Refining a minibinder against an archaeal NAC domain

A methionine projects from a strand of the target, and both a strand and a helix of the starting binder rest against it. The target is the NAC-A/B domain of the nascent polypeptide-associated complex protein from Sulfolobus acidocaldarius.

Target sequence: PKQMKDLERMLGLKTEQLNAVKVTIELQDKILVIDNPVVVKMLAQGQEVFSVMGSAREESKQQQK

Starting binder, 88 residues: SFVFIGIGGKNPEPAVKYLLLVLAQDREHADEIRRGAARQFGGPRALRRLLRAAVRRLRREGSPEARRWIEENRPFFEEILDELERES

Modelled complex:
Amino acid sequence: PKQMKDLERMLGLKTEQLNAVKVTIELQDKILVIDNPVVVKMLAQGQEVFSVMGSAREESKQQQK
Amino acid sequence: SFVFIGIGGKNPEPAVKYLLLVLAQDREHADEIRRGAARQFGGPRALRRLLRAAVRRLRREGSPEARRWIEENRPFFEEILDELERES
Repeated sequence: PKQMKDLERMLGLKTEQLNAVKVTIELQDKILVIDNPVVVKMLAQGQEVFSVMGSAREESKQQQK
Repeated sequence: SFVFIGIGGKNPEPAVKYLLLVLAQDREHADEIRRGAARQFGGPRALRRLLRAAVRRLRREGSPEARRWIEENRPFFEEILDELERES
């Protein structure tokens, strides 16, 4: 069976897993928090791209309405 | 809820190729991944267009190994494209 890294290489993707403990995404009406995410940094065609995966929870924006 | 987000860069192709890989390798969560990606890439119609283009390019220009991988997963990718069309 193929490993994830081999498939990434096959598609021309160079990746690095980051040891992130949390990702916070501030939306217009709420905040999404992803604890213990899988964060992968990709370098392709001279661009950096970050992939974030995990279960998100919502937090309200207490300071603004 | 499960979230997939590609952040950075003006060219979406690398993130879209990675998305194909993730979808094929984690089919158990594919519906959640697809819906999350659609939100990030501007909706189901936009995501369908990007995924279809990436598949076509890999089939046309990919290495022999990449082309074999695409064909092995083609029925699944076509299901994904059909679902996005229905949601458009």

Every structure and outcome here is a computed prediction, and none comes from an experiment.

That methionine is the target's Met53. The binder's first strand pairs with the target backbone from Phe50 to Ala56, while its helices cover the target's Met4, Leu7, Met10 and Leu11. Each mutant carries one binder edit, made on the running best and compared with it.

1. The glycine 6 to proline mutant is a keeper, predicted to bind better, and becomes the running best. Glycine brushes target Val49 and Phe50, and proline just as lightly brushes Phe50 and Ser51. The contacts explain little, but proline may restrict the strand to a suitable shape.

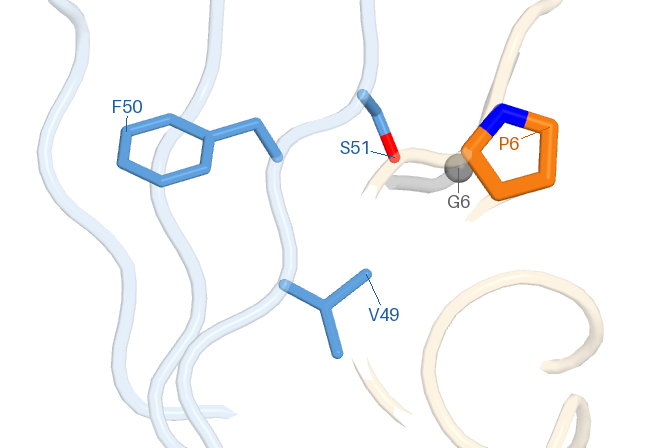
Glycine 6 (gray) to proline (orange), with target Val49, Phe50 and Ser51 in blue. In every panel, a dashed line is a polar contact in that particular model; the text counts only contacts that most of the models share.

2. Changing tyrosine 18 to leucine gives a mutant expected to associate about as readily as the running best. From the first helix, tyrosine reaches target Met4, Glu8, Leu13, Val40, Met42 and Met53. Leucine keeps only Val40 and Met42, though new packing elsewhere may compensate. Tyrosine stays.

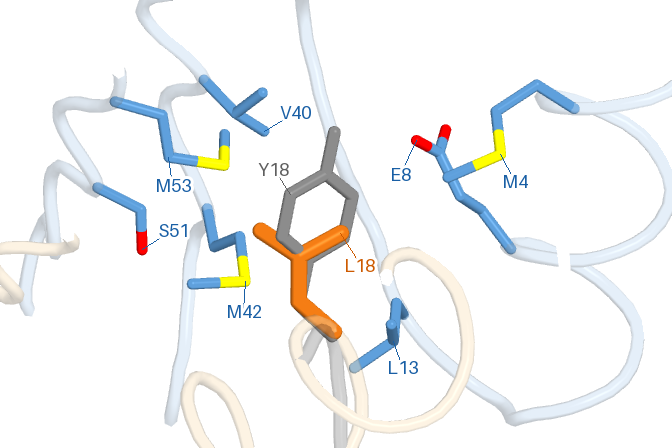
Tyrosine 18 to leucine, with target residues including Val40 and Met42.

3. Editing glutamate 65 to methionine leaves the modelled complex about as stable, so glutamate stays. This fourth-helix position loses its salt bridge to target Lys2 but still lies against target Met10, suggesting that the charge pair is dispensable.

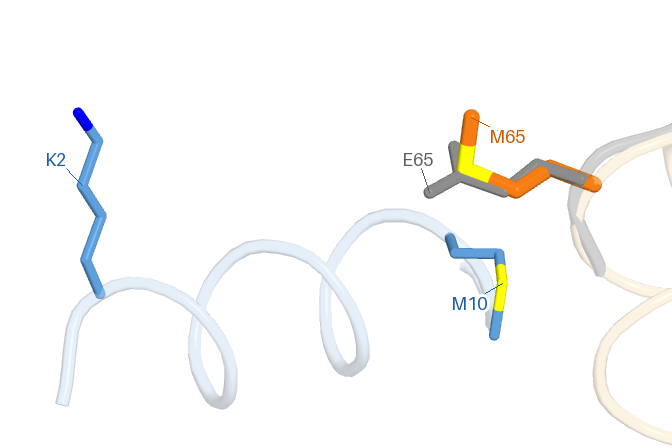
Glutamate 65 to methionine, with target Lys2 and Met10.

4. Against the target, tyrosine 18 to arginine makes for an essentially unchanged binder in prediction, and is not adopted. Arginine keeps target Val40 and Met42 and forms a salt bridge with Glu8, perhaps offsetting the loss of the ring's broader packing.

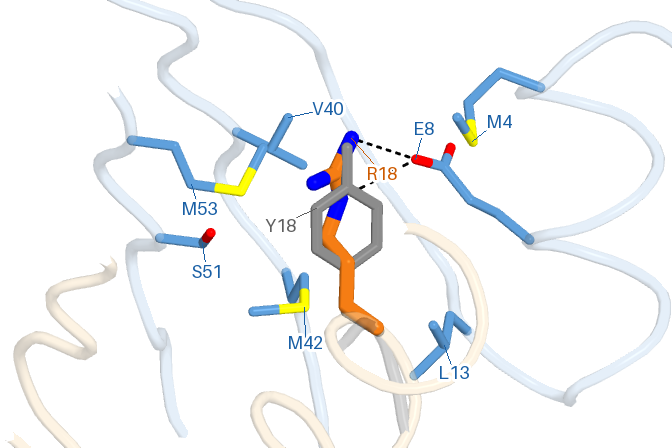
Tyrosine 18 to arginine, with target residues including Glu8, Val40 and Met42.

5. Predicted binding after valine 3 to isoleucine is worse than that of the running best. Isoleucine still touches target Ile34 but loses Ala56 and the backbone hydrogen bond to Gly54. Pairing also fails at binder Ser1 and grows around binder Ile7 and Gly8, suggesting that the bulkier branched side chain reseats the strand.

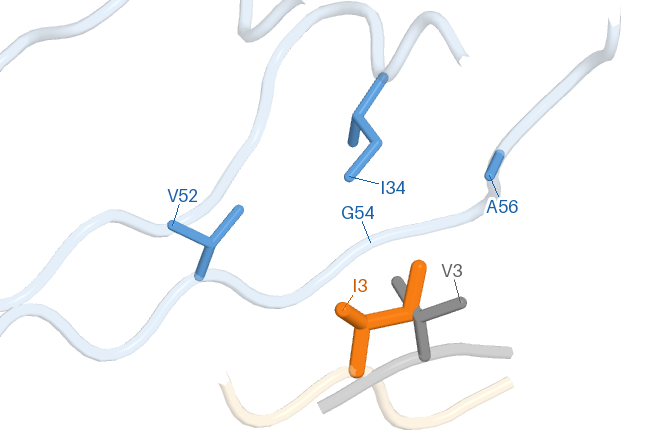
Valine 3 to isoleucine, with target Ile34, Val52, Gly54 and Ala56.

6. The lysine 10 to tyrosine substitution reduces computed affinity. Either loop residue only grazes target Gln47, so the cost may lie elsewhere: binder Phe4 leaves target Met53, and binder Ile5 loses its backbone bond to target Val52.

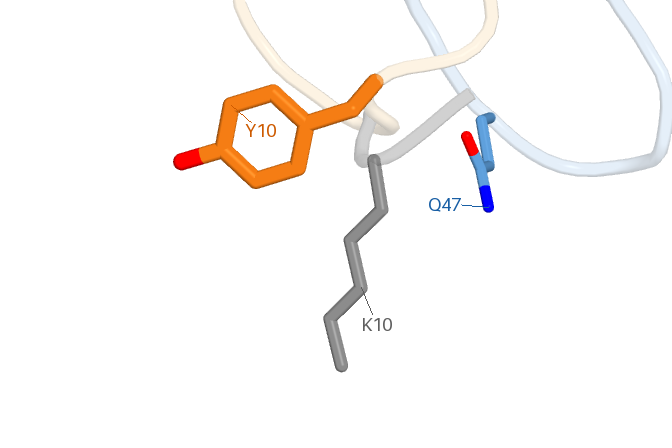
Lysine 10 to tyrosine, with target Gln47.

7. The glycine 8 to leucine mutant is one to drop, predicted to bind worse. Glycine skims target Glu48 and Val49, whereas leucine finds no lasting partner, and binder Ser1 loses its pairing with target Ala56. The loop may need glycine's backbone freedom.

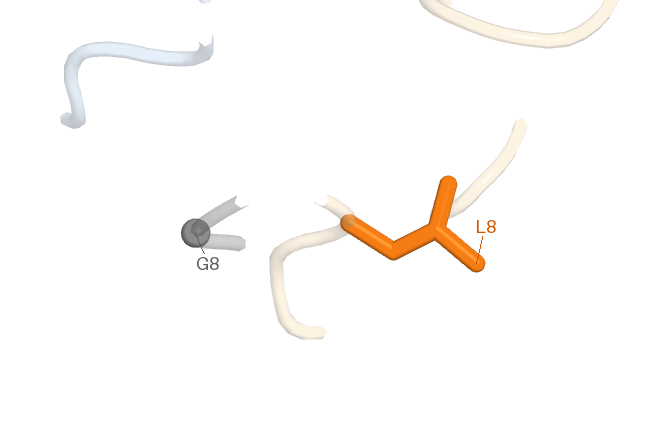
Glycine 8 to leucine, with the old binder laid onto the new pose and no target residue near enough to draw.

8. With lysine 10 changed to tryptophan, the binder is expected to associate about as readily as before, and lysine stays. A backbone hydrogen bond to target Gln47 appears, and the strand pairing survives. Ring size alone therefore seems not to explain the tyrosine result.

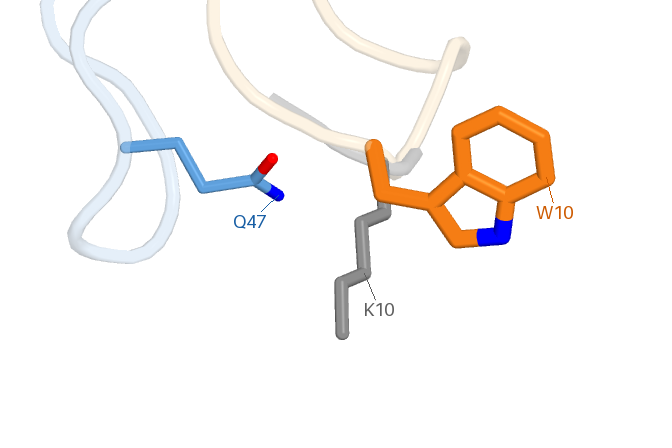
Lysine 10 to tryptophan, with target Gln47.

9. Editing valine 3 to arginine leaves the complex's predicted stability about the same, so valine stays. Arginine gives up target Ile34 but retains Ala56 and the backbone bond to Gly54. Set beside isoleucine, this suggests that pairing matters more than touching Ile34.

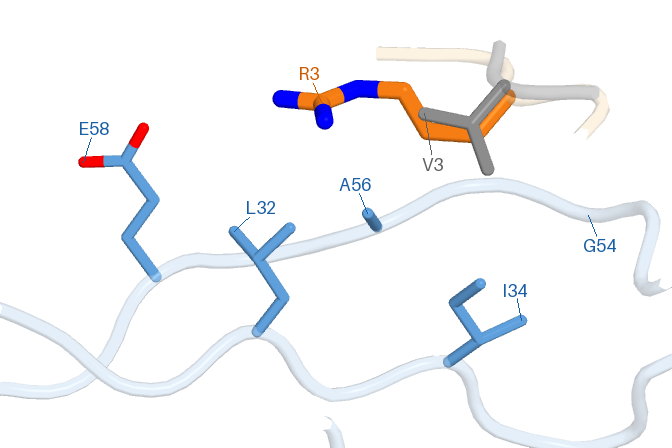
Valine 3 to arginine, with target Leu32, Ile34, Gly54, Ala56 and Glu58.

10. Glutamate 13 to lysine makes for a binder modelled as no better or worse, and is set aside. This first-helix glutamate hardly reaches target Gln45, and lysine makes no persistent contact, which may be why reversing the charge matters little.

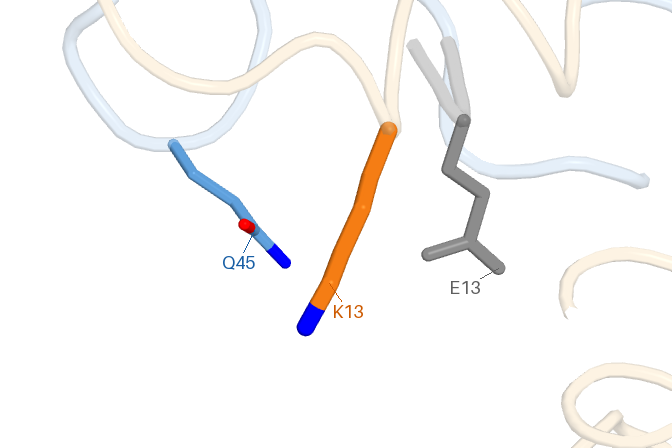
Glutamate 13 to lysine, with target Gln45.

11. Computed binding after asparagine 11 to arginine is on par with the running best, which stands. The loop residue keeps its hydrogen bond to target Gln45 and adds a backbone bond to Gln47. Such bonds compete with water and may bring little net gain.

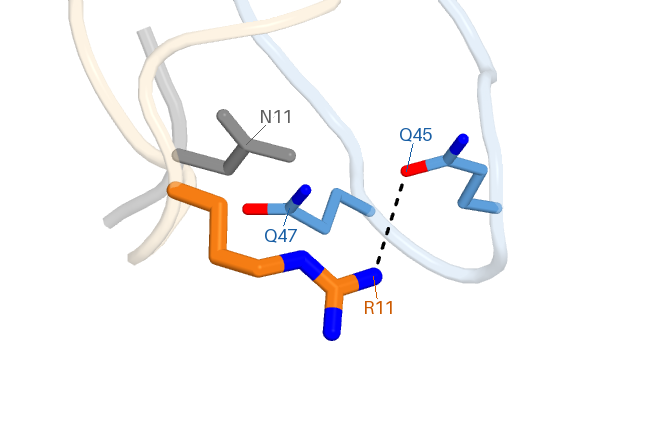
Asparagine 11 to arginine, with target Gln45 and Gln47.

12. The valine 3 to glutamate substitution enhances predicted affinity and joins Pro6 in the running best. Glutamate holds target Ala56 and the backbone bond to Gly54 while releasing Ile34. Arginine does the same without benefit, so the contacts do not explain the gain, though charge may contribute.

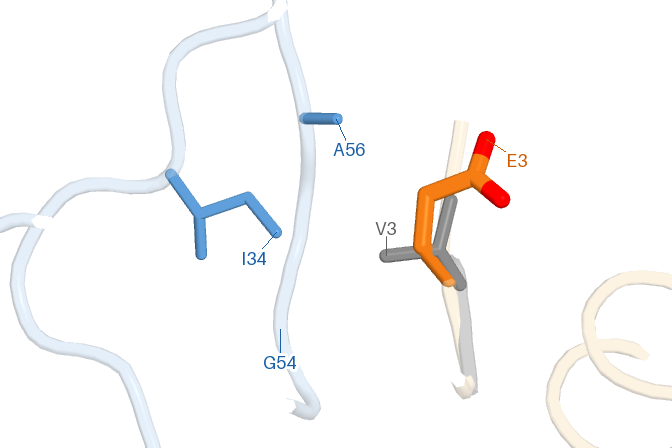
Valine 3 to glutamate, with target Ile34, Gly54 and Ala56.

13. The phenylalanine 4 to valine mutant is dropped, predicted to bind far worse. Valine still touches target Met53, but binder Ser1 switches its pairing from target Ala56 to Ser55, and binder Glu3 pairs with target Met53. The aromatic ring may keep the strands in register.

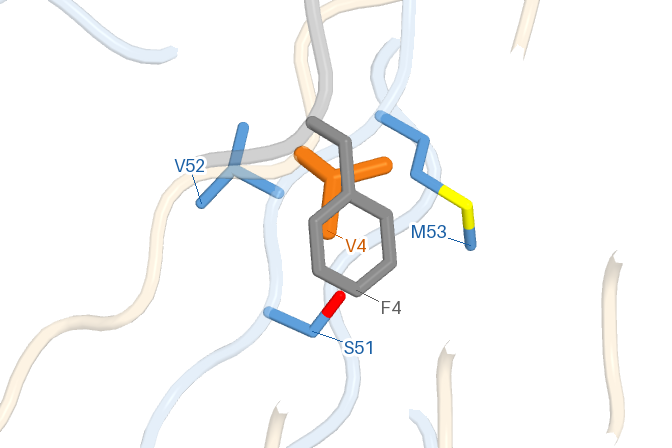
Phenylalanine 4 to valine, with target Ser51, Val52 and Met53.

14. Changing serine 1 to phenylalanine gives a mutant expected to associate less readily than the running best. The strand's first residue keeps its backbone bond to target Ala56 and adds packing against Ala56 and Glu58. These contacts leave the decline unexplained.

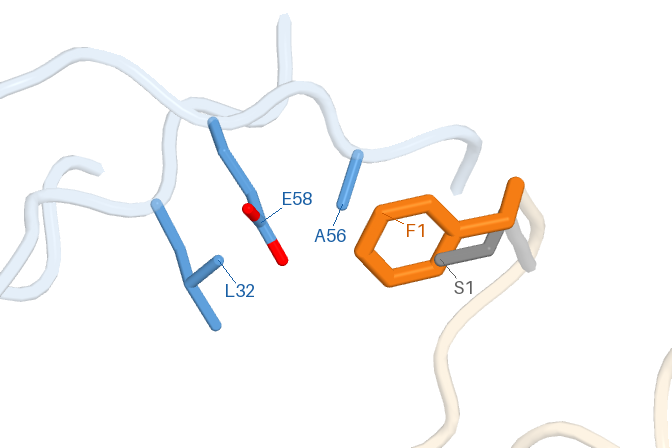
Serine 1 to phenylalanine, with target Leu32, Ala56 and Glu58.

15. Editing glycine 9 to glutamine greatly destabilizes the modelled complex. Glycine lightly touches target Gln47, Glu48 and Val49. Glutamine settles against Val49, while binder Lys10 loses its backbone bond to target Gln47 and binder Tyr18 leaves target Val40. A side chain here may distort the loop.

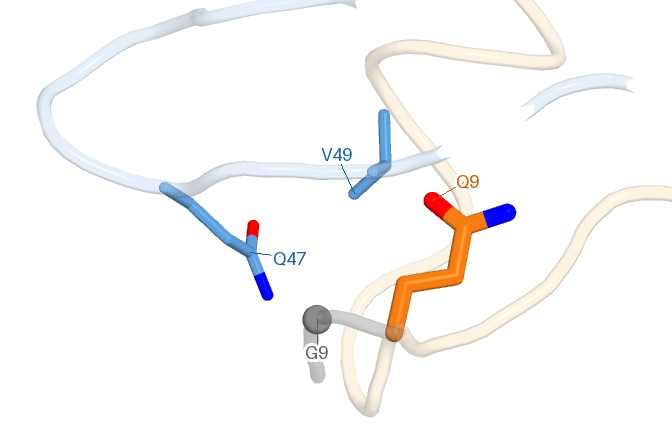
Glycine 9 to glutamine, with target Gln47 and Val49.

16. Tyrosine 18 to methionine makes for a binder predicted to be probably worse, and is not kept. Methionine retains target Glu8, Leu13, Val40 and Met42 but loses Met4, Ser51 and Met53. Binder Val22 also leaves target Met53, which may distinguish this mutant from the tolerated leucine.

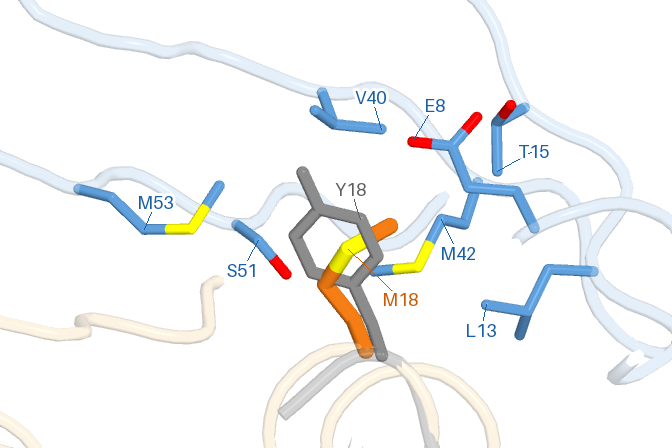
Tyrosine 18 to methionine, with target residues including Glu8, Leu13, Val40 and Met42.

17. Predicted binding after tyrosine 18 to valine is far worse than that of the running best. Of tyrosine's partners only target Met42 remains, and binder Val22 again leaves target Met53. Valine seems too short, as it alone among the replacements misses target Val40.

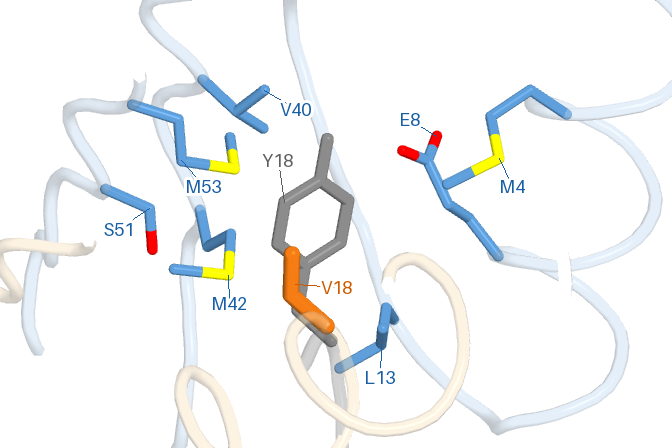
Tyrosine 18 to valine, with target residues including Val40, Met42 and Met53.

18. The tyrosine 18 to arginine substitution, now alongside binder Glu3, slightly enhances computed affinity and enters the running best. Arginine again trades broad packing for a salt bridge with target Glu8 while holding Val40 and Met42. This time it also hydrogen bonds to target Ser51, which may tip the balance.

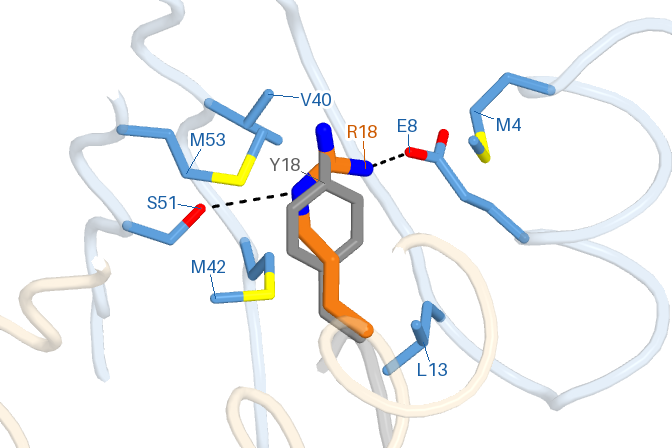
Tyrosine 18 to arginine, with target residues including Glu8, Val40, Met42 and Ser51.

19. The phenylalanine 2 to threonine mutant brings no clear predicted gain or loss, so phenylalanine stays. Packing against target Met53 and Gly54 gives way to faint contact with Gly54 and Ser55. Binder Phe4 and Val22 still cover target Met53, perhaps making this strand residue's ring expendable.

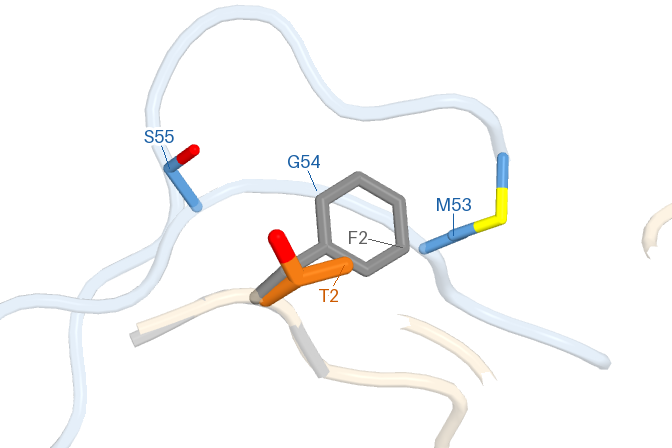
Phenylalanine 2 to threonine, with target Met53, Gly54 and Ser55.

The overall best is mutant 18, combining glycine 6 to proline, valine 3 to glutamate and tyrosine 18 to arginine. It is predicted to bind far better than the start, with moderate confidence in the modelled interface.

Final binder: SFEFIPIGGKNPEPAVKRLLLVLAQDREHADEIRRGAARQFGGPRALRRLLRAAVRRLRREGSPEARRWIEENRPFFEEILDELERES

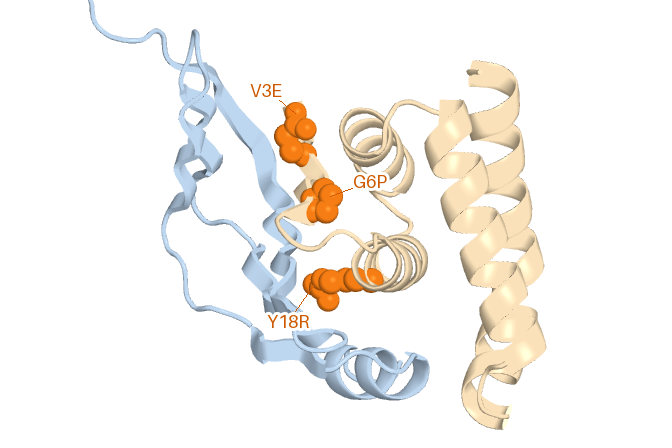
The final complex, with the target pale blue, the binder pale orange and the changed side chains as orange spheres.

The predictions favor a binder strand paired in register with target Phe50, Val52, Gly54 and Ala56. On that strand they prefer serine over phenylalanine at position 1, glutamate at 3, phenylalanine at 4 and proline at 6, followed by loop glycines at 8 and 9.

At binder position 18 they favor a side chain that reaches target Val40 and Met42, with arginine slightly ahead when it engages both target Glu8 and Ser51. Binder Leu21, Leu58 and Trp69 give the target's helix nonpolar cover, and binder Val22 meets target Met53, though no mutant tests these positions.

The edits to avoid are valine at binder position 4 or 18, isoleucine at 3, tyrosine at 10 and large side chains at 8 or 9. Added contacts alone are a poor guide to predicted affinity, especially when the strand pairing shifts.